The site on this Methylococcaceae cytochrome c asks a binder to cover nonpolar side chains while satisfying the charged and polar groups around them. On a mostly helical surface, target F29, V53, L58 and Y62 lie among the acids E50, D55, E60 and E65, the base K57, and several hydroxyl and amide side chains.

Target sequence: MFKKILLAGFFFALAGTVTPSHAEVDEDFMQTVEDTHKSLASNLATQTTENAVTDAKLLEGYFAEIEAFFVKKPDAQDGVDWSKKSRELVSQIITTLAANDFEGAQKAHAELGRTCKDCHRKYNDD

Starting binder, a nanobody (VHH): QVQLQESGGGVVGPGGSLRLACAFSGRPSDYKLVAWFRQTPGEERDFVAAIDGPRDITSYGDFVEGRFTITRDNAKNTVNLQMNFLKPEDTADYYCAARPSAFSSGNLFYWGQGTQVTVSS

Predicted structure:
Amino acid sequence: MFKKILLAGFFFALAGTVTPSHAEVDEDFMQTVEDTHKSLASNLATQTTENAVTDAKLLEGYFAEIEAFFVKKPDAQDGVDWSKKSRELVSQIITTLAANDFEGAQKAHAELGRTCKDCHRKYNDD
Amino acid sequence: QVQLQESGGGVVGPGGSLRLACAFSGRPSDYKLVAWFRQTPGEERDFVAAIDGPRDITSYGDFVEGRFTITRDNAKNTVNLQMNFLKPEDTADYYCAARPSAFSSGNLFYWGQGTQVTVSS
């Protein structure tokens, strides 16, 4: 009686190029997000474009991680929706920066802060 | 004061690969945020990739399209950019830059001198 699968494959030595991602959304991660959001505010105000683009690109990655966290969390659709709105606002910040529209970027940045505040009001102490 | 040294540039054919390295000297806190930029003559610097310090969160410019990977090697004090499936449009001077704090507007990037990447037919 045959009890096991004979593997004809030869790729078991594949460790894969795992993207190092801190999928954990904890206090230290959220502090990093908040600090980057504050850094972006300063770089938009002083129009230091390379720093602002870097901050916005970091936020893009951070909110992708936050969305992935809420997608896995039971009964957290509002967290998913807030995370998606945050990603849209970051995309808007990036687009307005590419157009040298710092005022538009600052408006989207401010709305992102309000979105973060709304989400924290529900999930900050959980 | 942090000092940056790029290496790994060169000439490759389309579809080829190169691995750039950015070596640091100085305190670890001086390179929490490391980024790669590229520049062609007469153009502004384009964002290529960034890696954010202790959490190694990465970000890429849209043109990268999954072809490049930024990694940190804390044992060697380097940040590396693996560049695959290179196109003629990737021909540029590549600069690494470090910002001592990702969260302070007063921190300017410390820039390396650059390494040339040429993708020729």

Residues are numbered sequentially along each chain, without an antibody numbering scheme. All complexes here are computer models, and every outcome is a prediction drawn from them, not a measurement.

The starting binder uses both its framework and its CDR loops. Framework F37 and W111 rest against target E50, and F47 covers target V53, T54 and K57. Binder R45 and D62 form salt bridges with target E50 and K57, respectively. CDR1 meets target T54 and L58, CDR2 reaches the region around target F29 and Y62, and CDR3 engages target N51, T54 and D55. This is the initial working design, and each variant is made from and compared with the working design of the moment.

The first variant combines R55K in CDR2 with R99E and F103Y in CDR3, and predicted binding is essentially unchanged. Lysine keeps the salt bridge to target D26 but leaves target F29. Glutamate loses the arginine's bonds to target N51 and D55, and Y103 finds no lasting partner. The binder shifts, gaining hydrogen bonds from its G106 backbone to target N43 and N51, which may offset the losses. The changes are not kept.

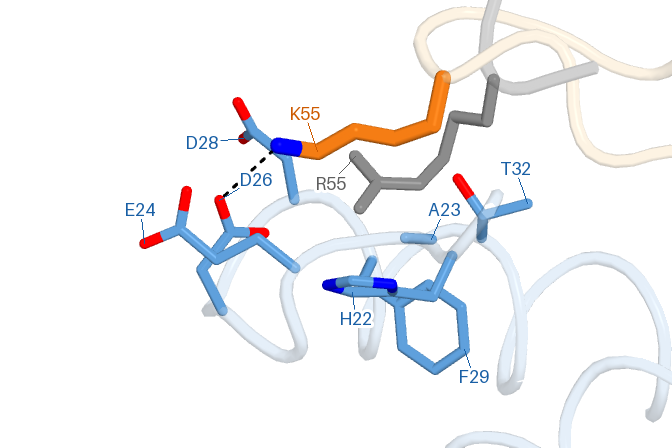
R55K near target D26, D28 and F29, with the old side chain gray, the new one orange and target residues blue. The close-ups each come from a single predicted structure, whose polar contacts are dashed; only those that persist from model to model count as bonds in the text.

D52F in CDR2 gives a large predicted loss and is discarded. The aspartate hydrogen-bonds to target Y62, whereas phenylalanine is much bulkier and has no equivalent polar group. The model cannot place this variant reliably, so a lost bond or crowding is only an inferred cause.

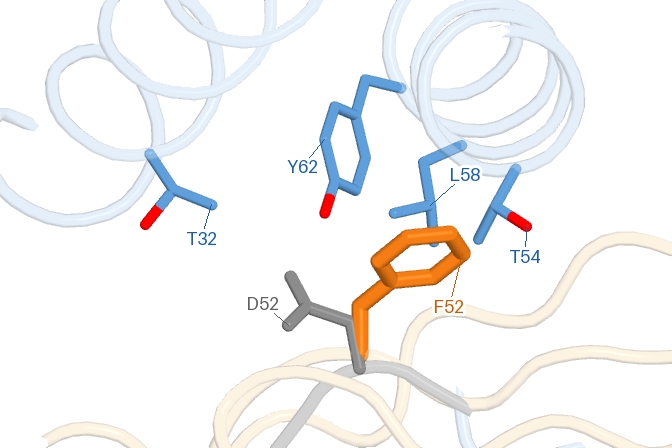
D52F overlaid on the earlier pose, with target T32, T54, L58 and Y62.

Together, R55G and S59L in CDR2 and S105V in CDR3 are expected to reduce affinity sharply. Glycine removes the side chain that meets target D26 and F29, and leucine removes the hydroxyl that bonds to the backbone of target K57. Binder S105 only grazes target S42. With no dependable complex and three changes at once, the cause is unresolved, and the starting design stays.

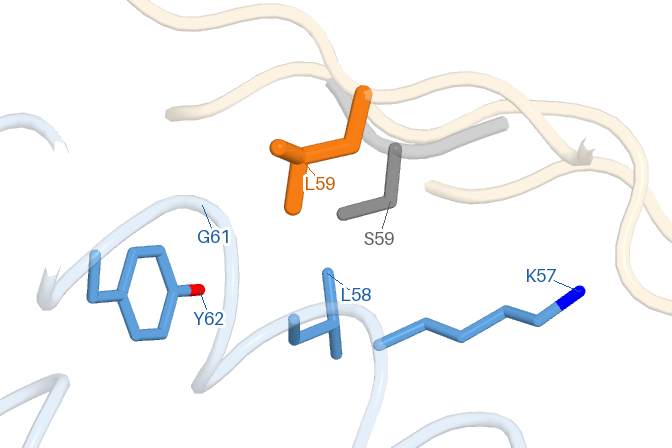
S59L beside target K57, L58, G61 and Y62.

L33V in CDR1 brings a predicted gain. Leucine contacts target T54 and L58, while the shorter valine keeps only L58, and binder F109 adds contact with target E50. A compact, branched side chain may let the surfaces settle together more comfortably. This variant becomes the working design, in which binder D52 also touches target L58 and binder R55 merely brushes target D28.

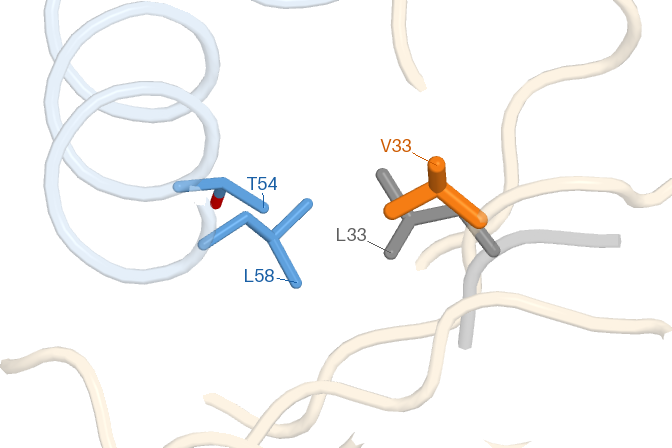
L33V with target T54 and L58.

With D52L, the binder is far less likely to bind, by the model. The aspartate lies against target L58 and bonds to target Y62, but the variant yields no trustworthy arrangement and is dropped. Leucine branches like aspartate and is smaller than phenylalanine, which suggests that the missing carboxylate matters as well as any added bulk.

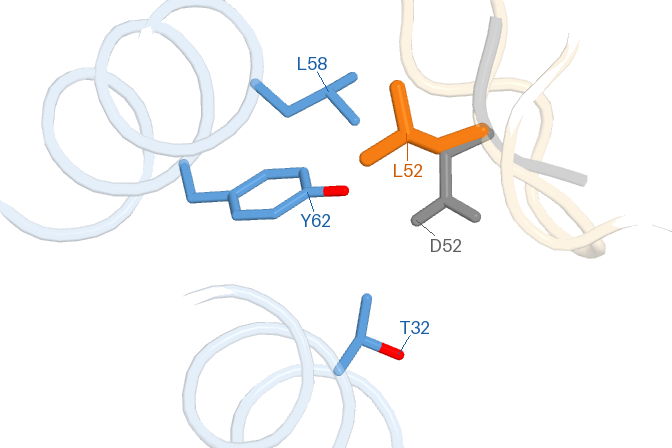
D52L overlaid on the earlier pose, with target T32, L58 and Y62.

The CDR2 combination A50P, D52F and R55K produces a large predicted loss and is not retained. Binder A50 lightly touches target T54 and L58 in the working design, and the variant's contacts cannot be assigned. Removing the bond to target Y62 could be explanation enough, although proline may also distort the backbone.

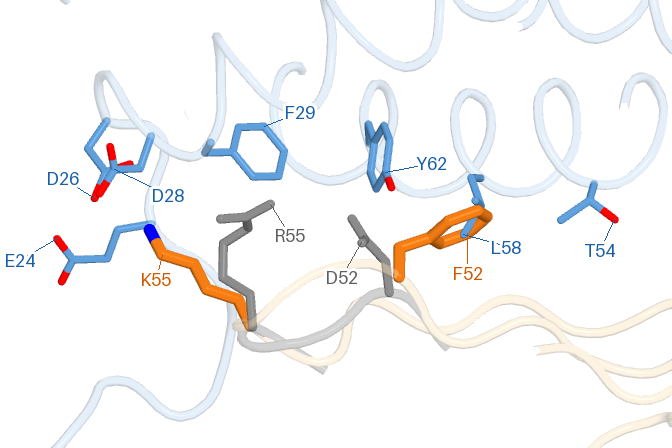
R55K and D52F overlaid on the earlier pose, near target D26, F29, L58 and Y62.

K32N in CDR1, paired with R99Q, leaves predicted binding about the same. Neither new side chain holds a contact, so a faint touch on target T32 disappears along with the hydrogen bond to target N51 and the salt bridge to target D55. New CDR2 contacts with target D28, G61 and Y62 may compensate. The working design stands.

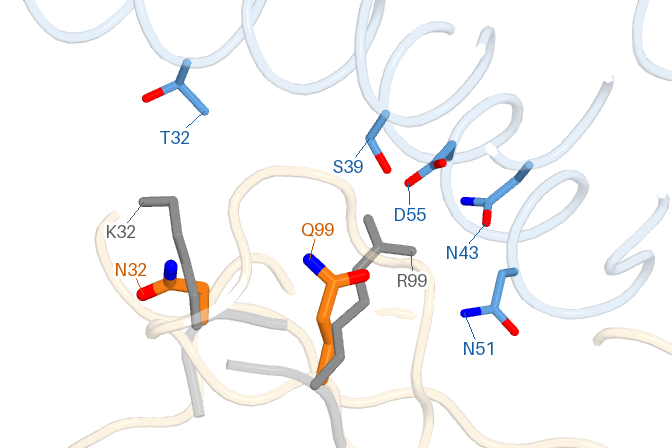
R99Q and K32N with target T32, S39, N43, N51 and D55.

R55A with the CDR3 change F109Y is expected to have little effect on affinity. Alanine skims target A23, F29 and Y62. Tyrosine keeps the phenylalanine's contacts with target N51 and T54, but not E50. Binder D52 and I57 gain packing while binder R99 loses its bond to target N51, apparently an even trade. Neither change is carried forward.

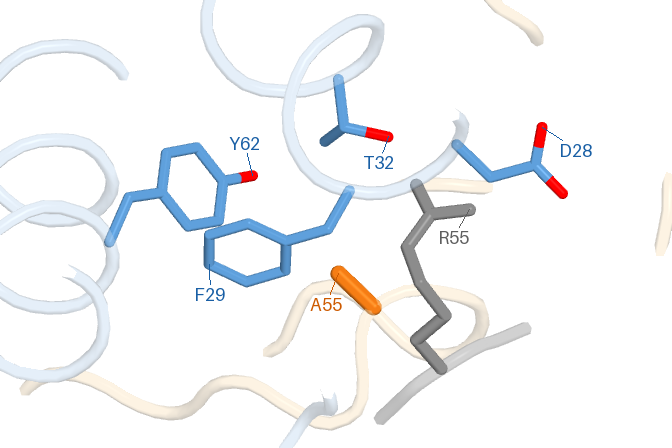
R55A near target D28, F29, T32 and Y62.

When R55A and F109Y are joined by L108P in CDR3, predicted binding is reduced. Proline loses the leucine's marginal contact with target N51, while Y109 again meets target N51 and T54. Only L108P separates this variant from the previous one, which implicates proline in this background, perhaps because it restricts the loop and lacks a backbone NH. The set is discarded.

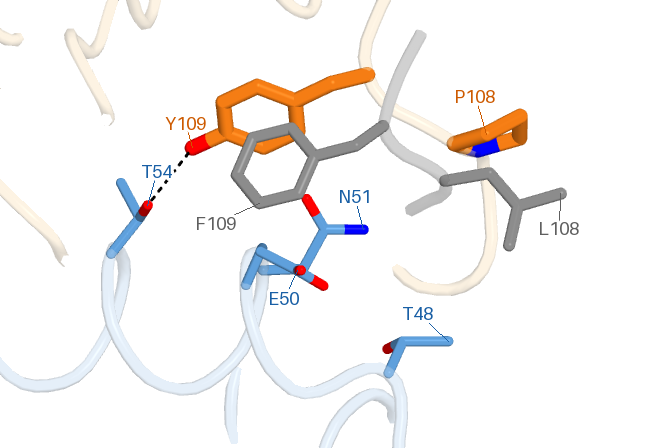
F109Y and L108P with target T48, E50, N51 and T54.

A variant carrying A50G, D52H and L108F shows a predicted loss. Histidine lies against target F29 and T32 instead of bonding to Y62, and binder G50 and F108 make no persistent contact. The binder moves, so that its F37 trades target E50 for T54 and L58, and its V33 leaves L58. A new salt bridge from binder D46 to target K57 apparently does not compensate. No single change can be blamed, and none is kept.

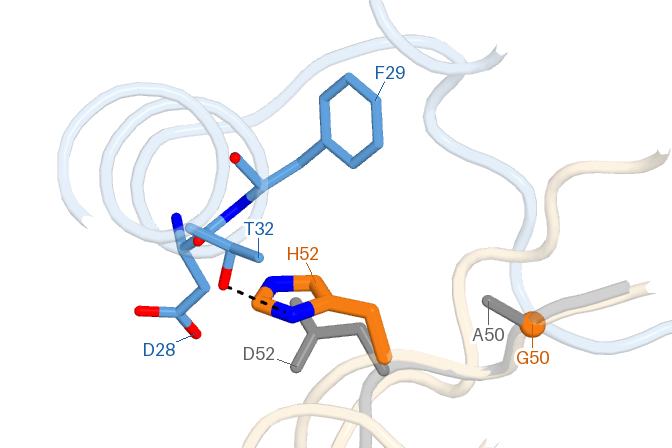
D52H and A50G near target D28, F29 and T32, with the old binder overlaid on the new pose.

Pairing D52F with I57V in CDR2 is expected to reduce affinity greatly. The original residues both engage target Y62, and I57 also covers target F29. The variant has no reliable docking position and is set aside. Since D52F alone gives a similar result, little can be learned about the valine.

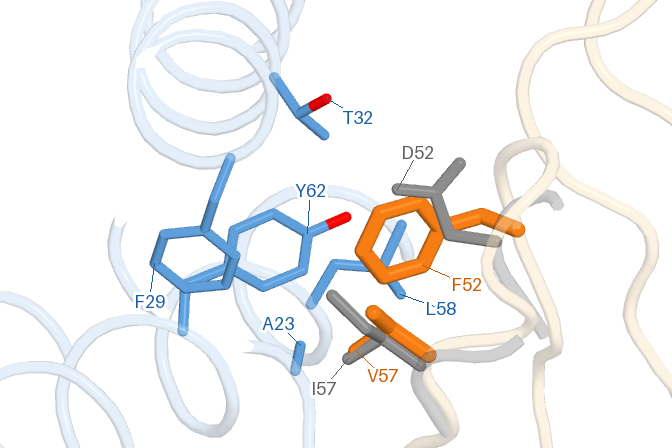
I57V and D52F overlaid on the earlier pose, with target F29, L58 and Y62.

Predicted binding holds level with R99K. Lysine preserves the positive charge and the salt bridge to target D55, and hydrogen-bonds to target S39 in place of N51. Packing is gained at target G61 and Y62, while binder F109 leaves target E50. Keeping the charge thus fares much like removing it in earlier combinations, and the working design retains arginine.

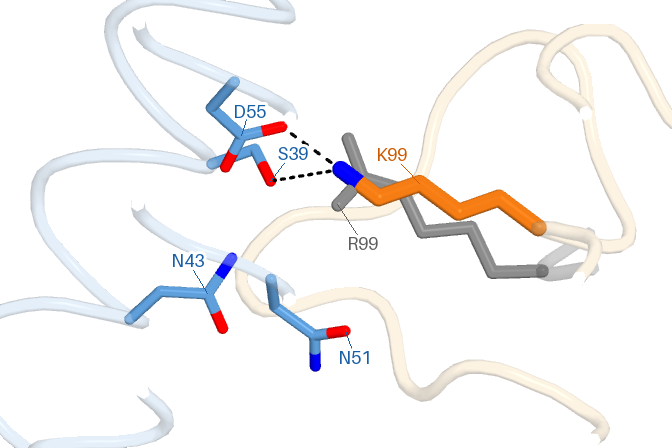
R99K with target S39, N43, N51 and D55.

R55V together with A102G in CDR3 is expected to enhance affinity. Where arginine only brushes target D28, valine sits against target F29 and T32, and glycine gives up slight contacts with target D35 and S39. Binder D52 adds packing on target Y62, and binder I57 on target G61 and E65. A compact nonpolar group plausibly suits the F29 ring, though the two effects are not separated. Both changes enter the working design.

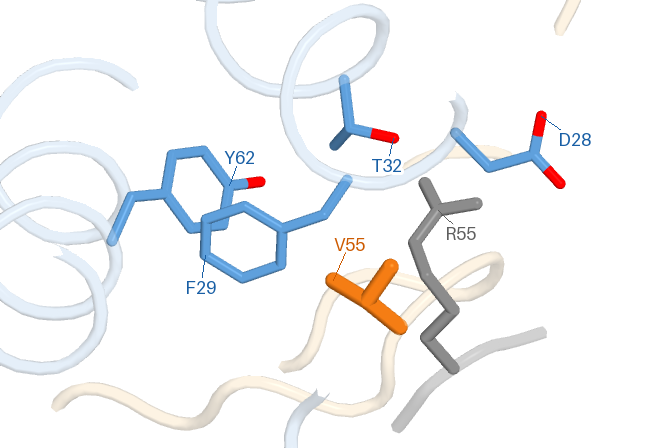
R55V beside target D28, F29, T32 and Y62.

F109L makes the design more likely to bind, by the model, and is adopted. Phenylalanine contacts target E50, N51 and T54, yet leucine has no stable partner. Binder S59 gains a hydrogen bond to target E60, while binder R99 loses its bond to target N51 and L108 leaves target T48. These contacts do not readily explain the gain.

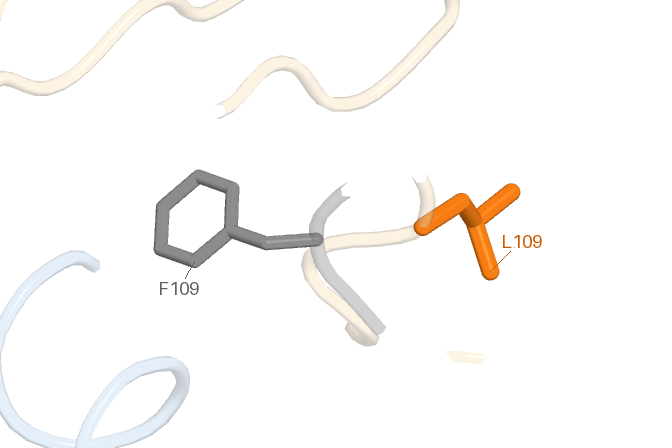
F109L with the old binder overlaid on the new pose and no target residue near enough to draw.

D56N in CDR2 yields no appreciable predicted gain or loss. Aspartate touches target S21, and the neutral, similarly sized asparagine loses that contact, which suggests that it contributes little. The working design keeps D56.

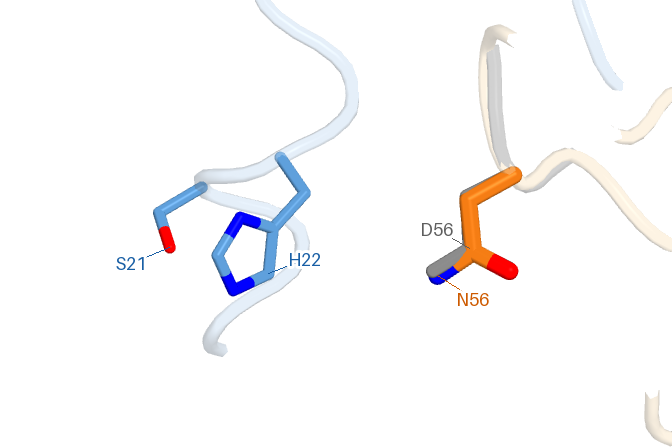
D56N near target S21 and H22.

With A50T and P54S in CDR2 and R99S in CDR3, predicted binding is improved. Threonine turns the alanine's light touch into packing against target L58, and S54 grazes target H22 and T32, where proline has no regular contact. S99 gives up the bonds to target S39 and D55, but binder S105 now bonds to and rests against target T36, and the G106 backbone bonds to target N51. A smaller residue at 99 may let CDR3 approach more closely, although the credit cannot be divided. All three changes are kept.

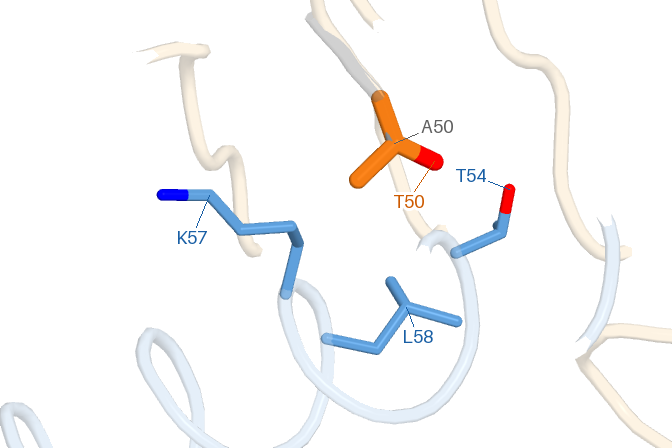
A50T with target T54, K57 and L58.

This variant is the best design overall, carrying L33V, A50T, P54S, R55V, R99S, A102G and F109L. It represents a large predicted gain over the start, and its interface is modeled with confidence.

Final sequence: QVQLQESGGGVVGPGGSLRLACAFSGRPSDYKVVAWFRQTPGEERDFVATIDGSVDITSYGDFVEGRFTITRDNAKNTVNLQMNFLKPEDTADYYCAASPSGFSSGNLLYWGQGTQVTVSS

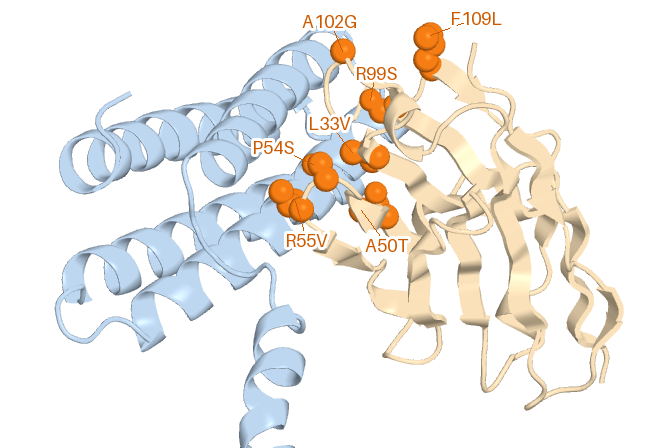
The whole final complex, with the target pale blue, the binder pale orange and side chains that differ from the start as orange spheres.

The predictions favor a binder that covers target F29, L58 and Y62 with compact side chains and surrounds them with hydrogen bonds. Binder V33 and T50 meet target L58, V55 and I57 share target F29, and I57 extends over target G61, Y62 and E65. The clearest preference is for aspartate at binder position 52, bonded to target Y62. Binder S59 supplies a small hydroxyl side chain for target E60 and the backbone of target K57.

In the framework, the aromatic F37, F47 and W111 rest on target E50, V53 and K57, and the Y60 backbone bonds to target K57, although no variant tests these positions. CDR3 binds through S105 to target T36 and through backbone groups at G106 and L108 to target N51, with G106 also reaching target D55. It needs neither a positive charge at 99 nor an aromatic ring at 109.

The predictions argue against nonpolar or bulky replacements for binder D52 and against proline at 108. Removing the S59 hydroxyl also warrants caution, though that evidence comes only from a combined change.